# Fitting a nanobody to a mixed surface on FixB

This site on the bacterial protein FixB places hydrophobic side chains beside amides, exposed backbone and an acidic residue. A binder has to cover the greasy part without leaving the polar groups stripped of water and short of partners.

FixB sequence: MAGSGHCRDPHRNPGASEQQRDLDKARLVVSVGRGIGSKENISLAEALCQTIGAELACSRPVAENEKWMEHERYVGISNLMLKPELYLAVGISGQIQHMVGANGAQTIFAINKDKNAPIFQYADFGIVGDALKILPALTAALAR

Starting nanobody: EVQLVESGGGLVQAGGSLRLSCVASGIDIKGHFMAWYRQPPGNERDWVATISREDTVYADSVKGRFTVSRDNAKNTLYLQMNSLEPEDTATYYCWDRKSKIWGQGTLVTVSS

A model of the two together, with the target as the first chain:
Amino acid sequence: MAGSGHCRDPHRNPGASEQQRDLDKARLVVSVGRGIGSKENISLAEALCQTIGAELACSRPVAENEKWMEHERYVGISNLMLKPELYLAVGISGQIQHMVGANGAQTIFAINKDKNAPIFQYADFGIVGDALKILPALTAALAR
Amino acid sequence: EVQLVESGGGLVQAGGSLRLSCVASGIDIKGHFMAWYRQPPGNERDWVATISREDTVYADSVKGRFTVSRDNAKNTLYLQMNSLEPEDTATYYCWDRKSKIWGQGTLVTVSS
């Protein structure tokens, strides 16, 4: 995902004929849940994706209930089952239906403000904190 | 050393039942996110069923026929397979998320 204002269209890209990145083949995935807080806040995850060459995904409630992102991007038992090197779960509670779609990742890293979120039982690493502060800090640190 | 060892596979007629076991050693699997996968001959490994703490979920192809369960005292994960069909023929693997260890697999063959 590089070069566009829409997560489906980013190119970080070699030449004009290059394929868009596909979530099924992504090495790095940043995934947002309702804990991102609003549709507007998804831009913080998009900025991180652009910086590190990640693809953007989401939870089912973000796609279906909130309609903040397209149906094709949600992770879980009824849609995407991904195998990235890194799955960065931002504001995702970690219900089993979601985690079935993410458990193929080599590393699951969770950012969630709720220390009791089920995702921390399954993630390899975690930060309990405010995604709105953490995401910009990660983007700045990783841009160097 | 952490190990997962599957057993209970074999040859069974369509409509029959088998129970697979996955015995863990070197770790305590209580509350772990664990799954069964299967690899049909010549195909990629497919997800079958998952258990975490107290919740279970199943692939649509096995829902209602297969049950995953865990016996913490025996440190063992089970897959009860009922109403088996030839399409269930595969090598079945046990997997633990926390340790990232796979078992070696146990072959299930369902004949018509």
């Amino acid at each position: 995902m590089a070069g566009s204002g829409h997560c489906r269209d980013p190119h970080r890209n070699p030449g004009a004929s290059e394929q868009q990145r596909d979530l099924d083949k992504a090495r790095l995935v940043v995934s947002v849940g309702r804990g991102i807080g609003s549709k507007e806040n998804i831009s913080l995850a998009e900025a991180l994706c652009q910086t590190i060459g990640a693809e953007l995904a989401c939870s089912r409630p973000v796609a279906e209930n909130e309609k903040w992102m397209e149906h094709e991007r949600y992770v879980g038992i009824s849609n995407l089952m991904l195998k990235p090197e890194l799955y960065l779960a931002v504001g995702i509670s970690g219900q089993i239906q979601h985690m079935v779609g993410a458990n193929g990742a080599q590393t699951i890293f969770a950012i969630n403000k709720d220390k009791n979120a089920p995702i921390f039982q399954y993630a390899d690493f975690g930060i309990v904190g405010d995604a709105l502060k953490i995401l910009p800090a990660l983007t700045a640190a990783l841009a160097r | 050393e952490v190990q997962l060892v599957e057993s209970g596979g074999g040859l069974v007629q369509a409509g029959g039942s088998l129970r697979l076991s996955c015995v863990a050693s070197g770790i305590d699997i209580k509350g772990h996110f664990m799954a069964w996968y299967r690899q049909p001959p010549g195909n990629e490994r497919d997800w079958v069923a998952t258990i975490s703490r107290e919740d279970t979920v199943y692939a649509d192809s096995v829902k209602g026929r297969f049950t995953v369960s865990r016996d913490n005292a025996k440190n063992t994960l089970y897959l009860q397979m009922n109403s088996l069909e030839p399409e269930d023929t595969a090598t079945y693997y046990c997997w633990d998320r926390k340790s990232k260890i796979w078992g070696q697999g146990t072959l299930v063959t369902v004949s018509s």

All structures and binding effects here come from computation, and none has been measured in an experiment. Numbering runs sequentially along each chain and follows no antibody scheme. Every mutation is in the nanobody, and each variant is compared with the current lead, initially the starting design.

## CDR2 and the FixB helices

The first variant combines S52A and V57A. Nanobody Ser52 rests against FixB Tyr122 and hydrogen-bonds to it, while Val57 contacts FixB Ile77 and Ile96. The pair is expected to enhance affinity and becomes the current lead. Ala52 still meets Tyr122 without the hydrogen bond, and Ala57 keeps only Ile96. Lost contacts do not explain a gain. Small nonpolar side chains may let the loop settle more comfortably, but neither mutation can be credited alone.

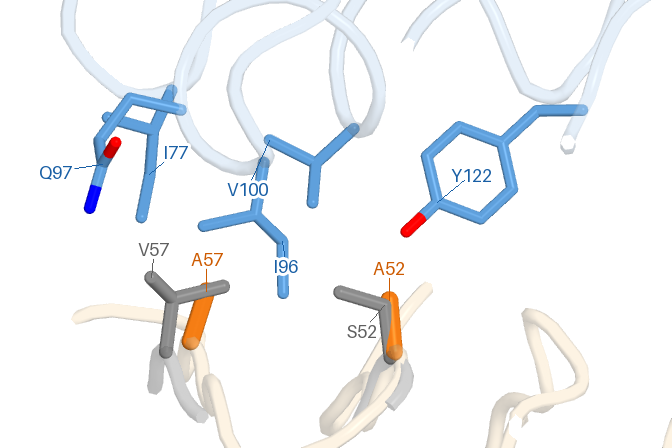
S52A and V57A near FixB Ile77, Ile96 and Tyr122, with old side chains gray, new ones orange and target residues blue. Throughout, dashed lines are the polar contacts of just the one model drawn; only those that persist from model to model count as bonds in the text.

E54D shortens nanobody Glu54, which has no lasting contact with FixB. Predicted affinity is about the same, so Glu54 stays. The aspartate finds no partner either, which probably explains the indifference.

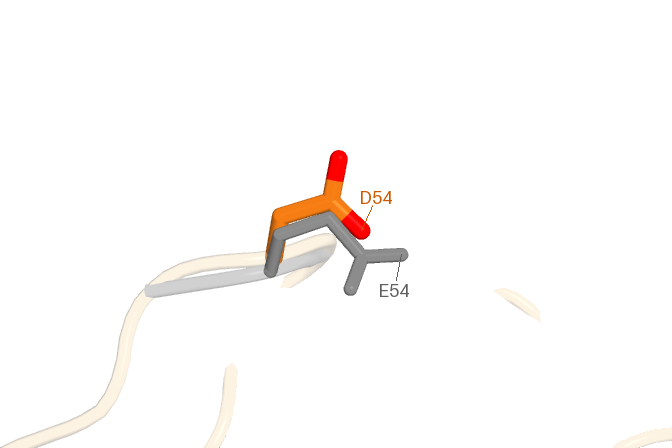
E54D, with no FixB residue close enough to be drawn.

## CDR1 and its neighboring loops

F33S removes a CDR1 ring that lies against FixB Met99, Val100, Asn103 and Tyr122. The calculation favors it, and it is carried forward. Ser33 hydrogen-bonds to Asn103 and still touches Tyr122, although nanobody Tyr37 loses its own hydrogen bond to Asn103. Despite its broad contact, the rigid ring may fit this partly polar spot awkwardly.

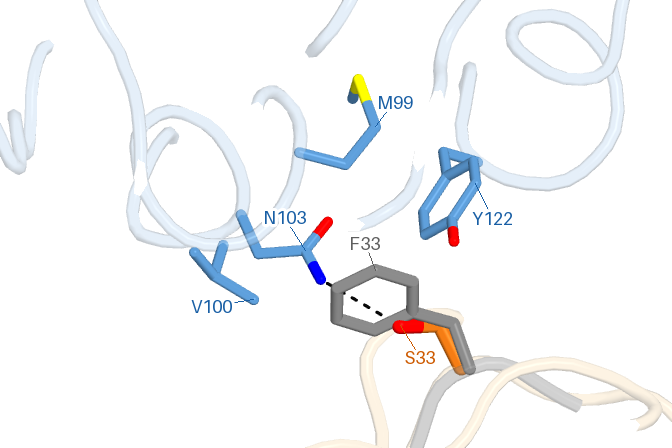
F33S beside FixB Met99, Val100, Asn103 and Tyr122.

In CDR3, K98R replaces a lysine that has no stable partner on FixB. The calculation is essentially neutral, and Lys98 is retained. Arg98 only grazes FixB Gln121, apparently too lightly to matter.

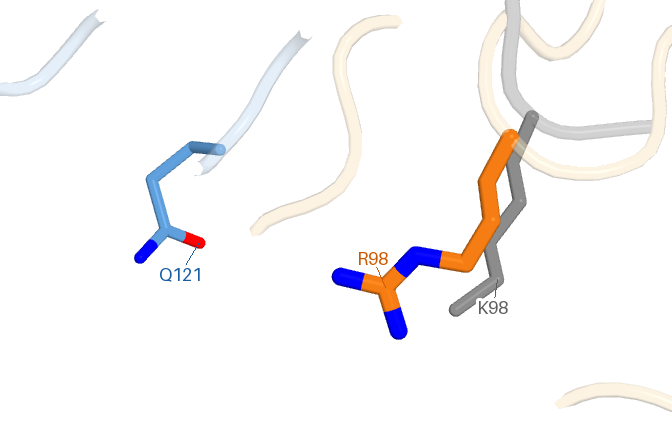
K98R near FixB Gln121.

Next, S33L comes with D55E. Nanobody Ser33 engages FixB Asn103 and Tyr122, and Asp55 leans on FixB Ile96. This variant is expected to enhance affinity, and both mutations join the current lead. Leu33 gives up the hydrogen bond but contacts FixB Met99, Asn103 and Tyr122. Glu55 stays on Ile96, which nanobody Ala52 now reaches too. Leucine plausibly restores hydrophobic contact with less bulk than phenylalanine, though its effect cannot be separated from that of D55E.

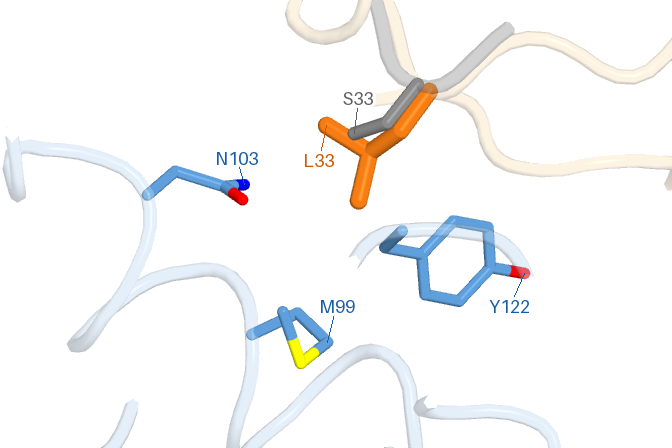
S33L against FixB Met99, Asn103 and Tyr122.

## The polar edge and the CDR2 face

A52F and R97N alter two loops at once. Nanobody Ala52 sits against FixB Ile96 and Tyr122. Arg97 hydrogen-bonds to the backbone of FixB Asn103 and Ala105, touches Ile108 and forms a salt bridge with Asp124. The calculation strongly disfavors the pair. No reliable binding orientation emerges, so new contacts cannot be assigned. Phenylalanine could crowd the helices, and the short, neutral asparagine is unlikely to replace arginine's network.

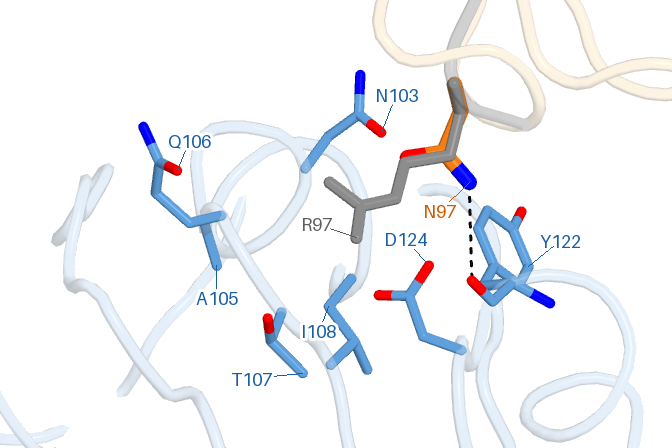
R97N, with FixB residues including Asn103, Ala105, Ile108 and Asp124.

Another variant pairs R53Q with K100G. Nanobody Arg53 lies along FixB Gln121 and hydrogen-bonds to it, while Lys100 bonds to the backbone of FixB Gln106 and pairs with the charge of Asp124. Together the mutations are expected to reduce affinity sharply. Gln53 preserves the hydrogen bond but not the packing, and Gly100 makes no sustained contact. Losing the lysine's interactions is a likely cause, although R53Q may contribute.

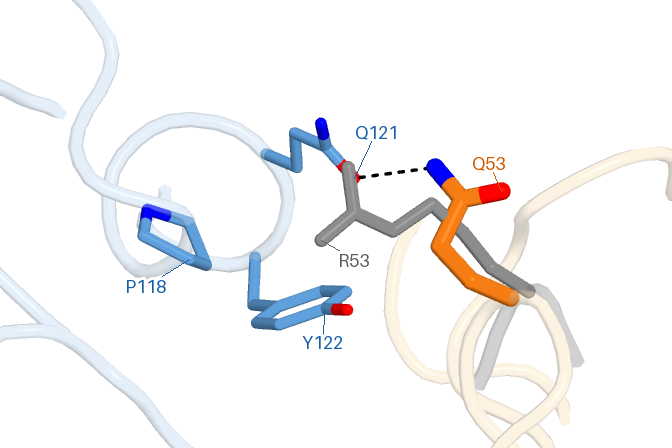
R53Q near FixB Pro118, Gln121 and Tyr122.

E55S and A57F replace nanobody Glu55 and Ala57, both in contact with FixB Ile96. This combination is heavily disfavored by the calculation, which cannot place the nanobody with confidence. A ring at position 57 may be too large for a spot that accommodates valine or alanine, but the loss of Glu55 could also matter.

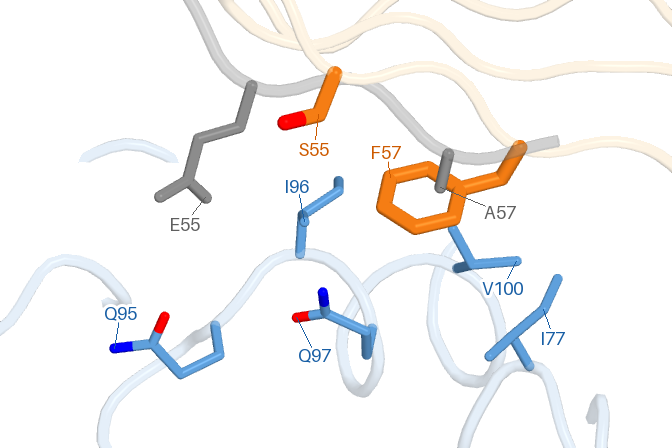
E55S and A57F, with FixB residues including Ile77, Ile96 and Val100.

## Around FixB Asn103

L33I moves the branch point of the leucine that touches FixB Met99, Asn103 and Tyr122. Little change in affinity is expected, and the current lead keeps Leu33. Ile33 contacts FixB Gln121 and Tyr122. Meanwhile, nanobody Arg97 gains a hydrogen bond to the Tyr122 backbone, and Ala52 loses touch with FixB Ile96 and Tyr122. These gains and losses seem to cancel.

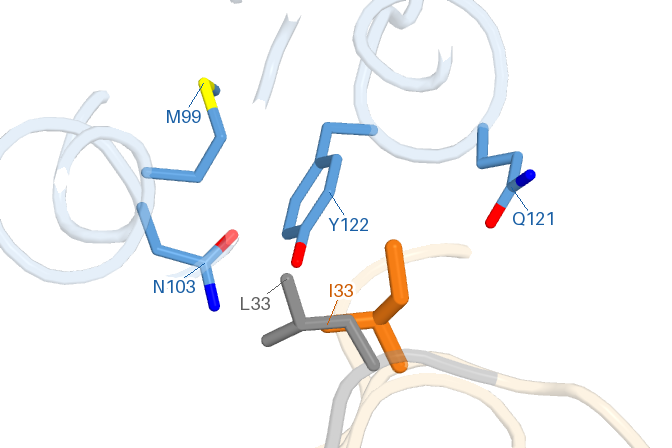
L33I among FixB Met99, Asn103, Gln121 and Tyr122.

T50H puts an imidazole in place of the threonine resting on FixB Ile96. It is expected to reduce affinity greatly. Yet His50 touches FixB Ile96, Val100 and Asn103 and hydrogen-bonds to Asn103, so the contacts alone do not explain the result. Burying a larger polar ring may cost more in strain and lost hydration than it returns.

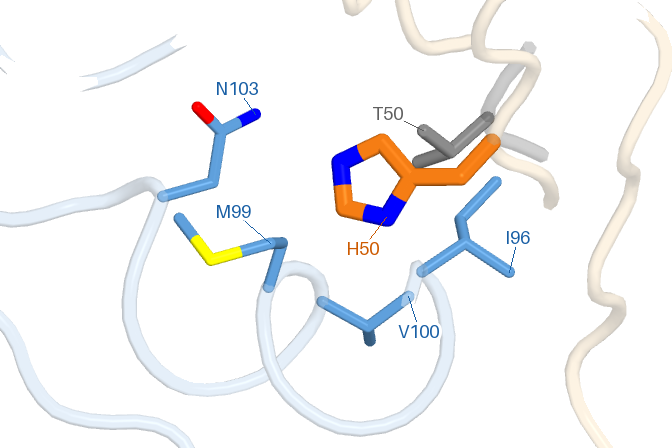
T50H beside FixB Ile96, Met99, Val100 and Asn103.

L33M is tested with K100P. Nanobody Leu33 covers FixB Met99, Asn103 and Tyr122, and Lys100 holds the FixB Gln106 backbone and Asp124. The calculation disfavors this variant by a wide margin. Met33 keeps leucine's partners, whereas Pro100 has no persistent contact. Suspicion again falls on losing the lysine, and proline may also distort the loop, but neither mutation is tested alone.

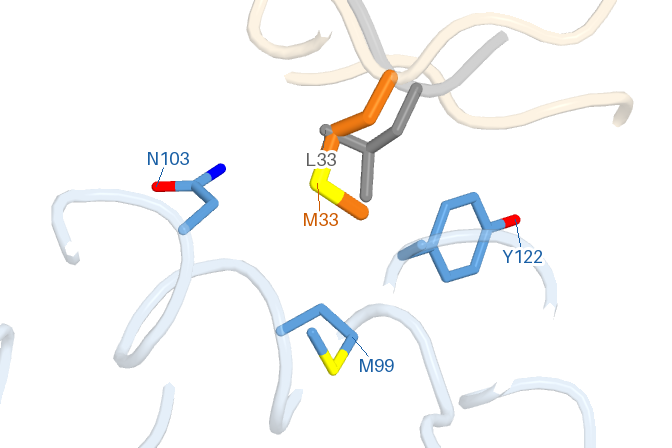
L33M against FixB Met99, Asn103 and Tyr122.

R97Y swaps out the arginine that reaches FixB Ile108, Asp124 and the backbone of Asn103 and Ala105. A large reduction in affinity is expected, and the modelled complex has no dependable arrangement. This single mutation does isolate position 97. Tyrosine offers bulk and a hydroxyl, but probably cannot replace a positive group that donates hydrogen bonds in several directions.

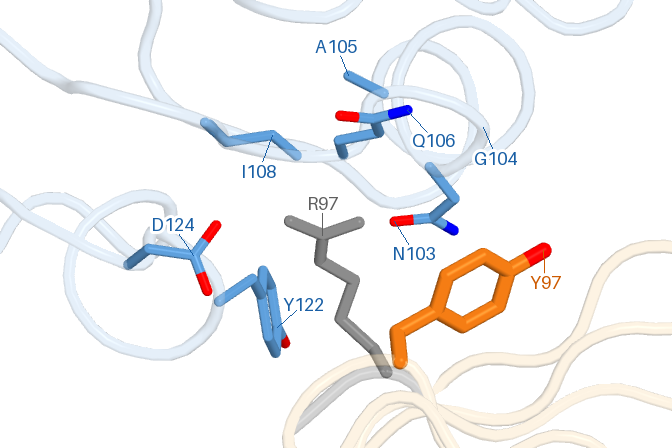
R97Y laid onto the earlier design's pose, near FixB Asn103, Ala105, Ile108 and Asp124.

## The CDR2 turn and the surroundings of FixB Tyr122

E54G removes the side chain of nanobody Glu54, which still has no regular partner on FixB. The calculation shows no real preference, and Glu54 remains. Gly54 is likewise unengaged, suggesting, as E54D does, that this side chain contributes little.

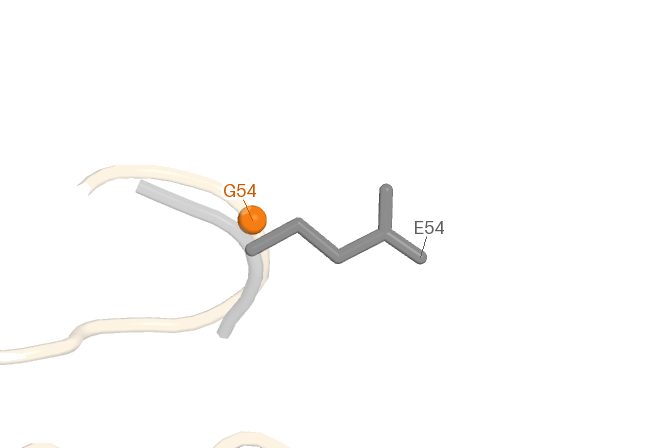
E54G, with no FixB residue near enough to show.

G31L and L33D both change CDR1. Nanobody Gly31 just brushes FixB Tyr122, while Leu33 sits against Met99, Asn103 and Tyr122. The pair is strongly disfavored by the calculation, and its placement on FixB is uncertain. A carboxylate beside Met99 would probably be costly to bury, and leucine at position 31 might clash or restrict the backbone.

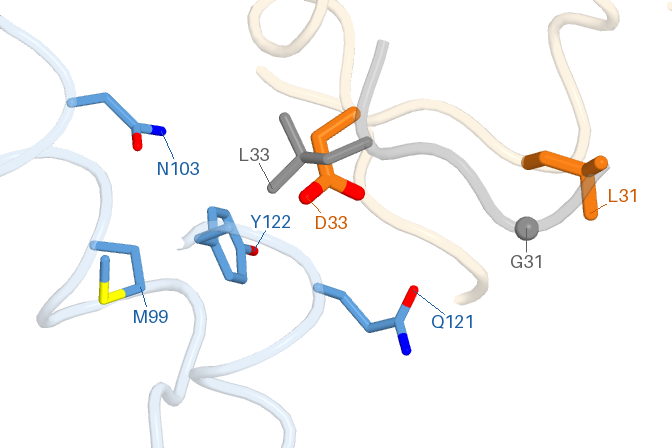
G31L and L33D near FixB Met99, Asn103, Gln121 and Tyr122.

A52S and R53Y change neighbors in CDR2, where Ala52 contacts FixB Ile96 and Tyr122 and Arg53 engages FixB Gln121. The variant is expected to reduce affinity. Ser52 makes only glancing contact with Ile96 and Tyr122, and Tyr53 skims Tyr122 while losing Gln121. Looser packing and the missing hydrogen bond could each be responsible.

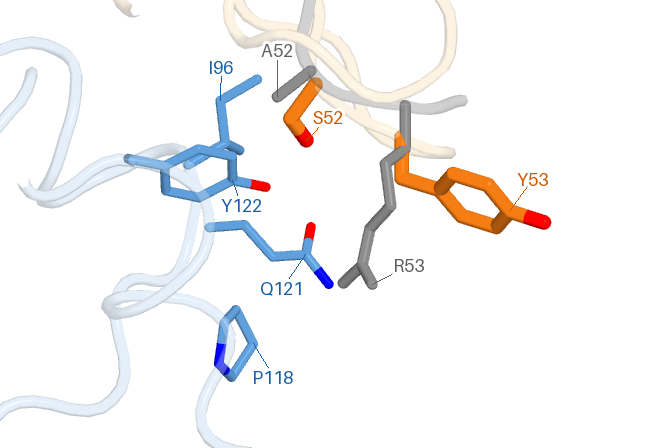
A52S and R53Y beside FixB Ile96, Pro118, Gln121 and Tyr122.

## The whole interface

The best design overall is the one produced by S33L and D55E. Relative to the start it carries F33L, S52A, D55E and V57A. The calculation strongly favors it over the starting nanobody and models its interface with confidence.

Final nanobody: EVQLVESGGGLVQAGGSLRLSCVASGIDIKGHLMAWYRQPPGNERDWVATIAREETAYADSVKGRFTVSRDNAKNTLYLQMNSLEPEDTATYYCWDRKSKIWGQGTLVTVSS

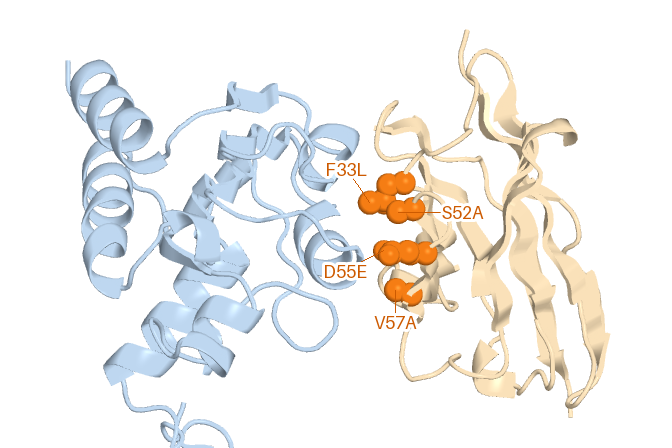
The final complex, with FixB pale blue, the nanobody pale orange and side chains that differ from the start as orange spheres.

The predictions favor long, positive side chains at nanobody positions 97 and 100, where they reach both FixB Asp124 and nearby backbone. The evidence is direct for Arg97 and rests on paired mutations for Lys100. At position 33 they favor an aliphatic residue, with leucine and isoleucine about equal.

Against FixB Ile96, the preferred design uses compact Thr50, Ala52 and Ala57, alongside Glu55. It also keeps Arg53 on FixB Gln121. Nanobody Trp47 covers FixB Ile77, Met81 and Val100, and Trp95 meets FixB Asn103, though neither tryptophan is varied. Nanobody positions 54 and 98 tolerate the replacements tried.

The predictions argue against histidine at 50, phenylalanine at 33 and removing the charge at 97 or 100. Less certainly, because the mutations come in pairs, they discourage aromatic rings at 52, 53 or 57, leucine at 31 and aspartate at 33. On this surface, a side chain that makes more contacts is not necessarily predicted to bind better.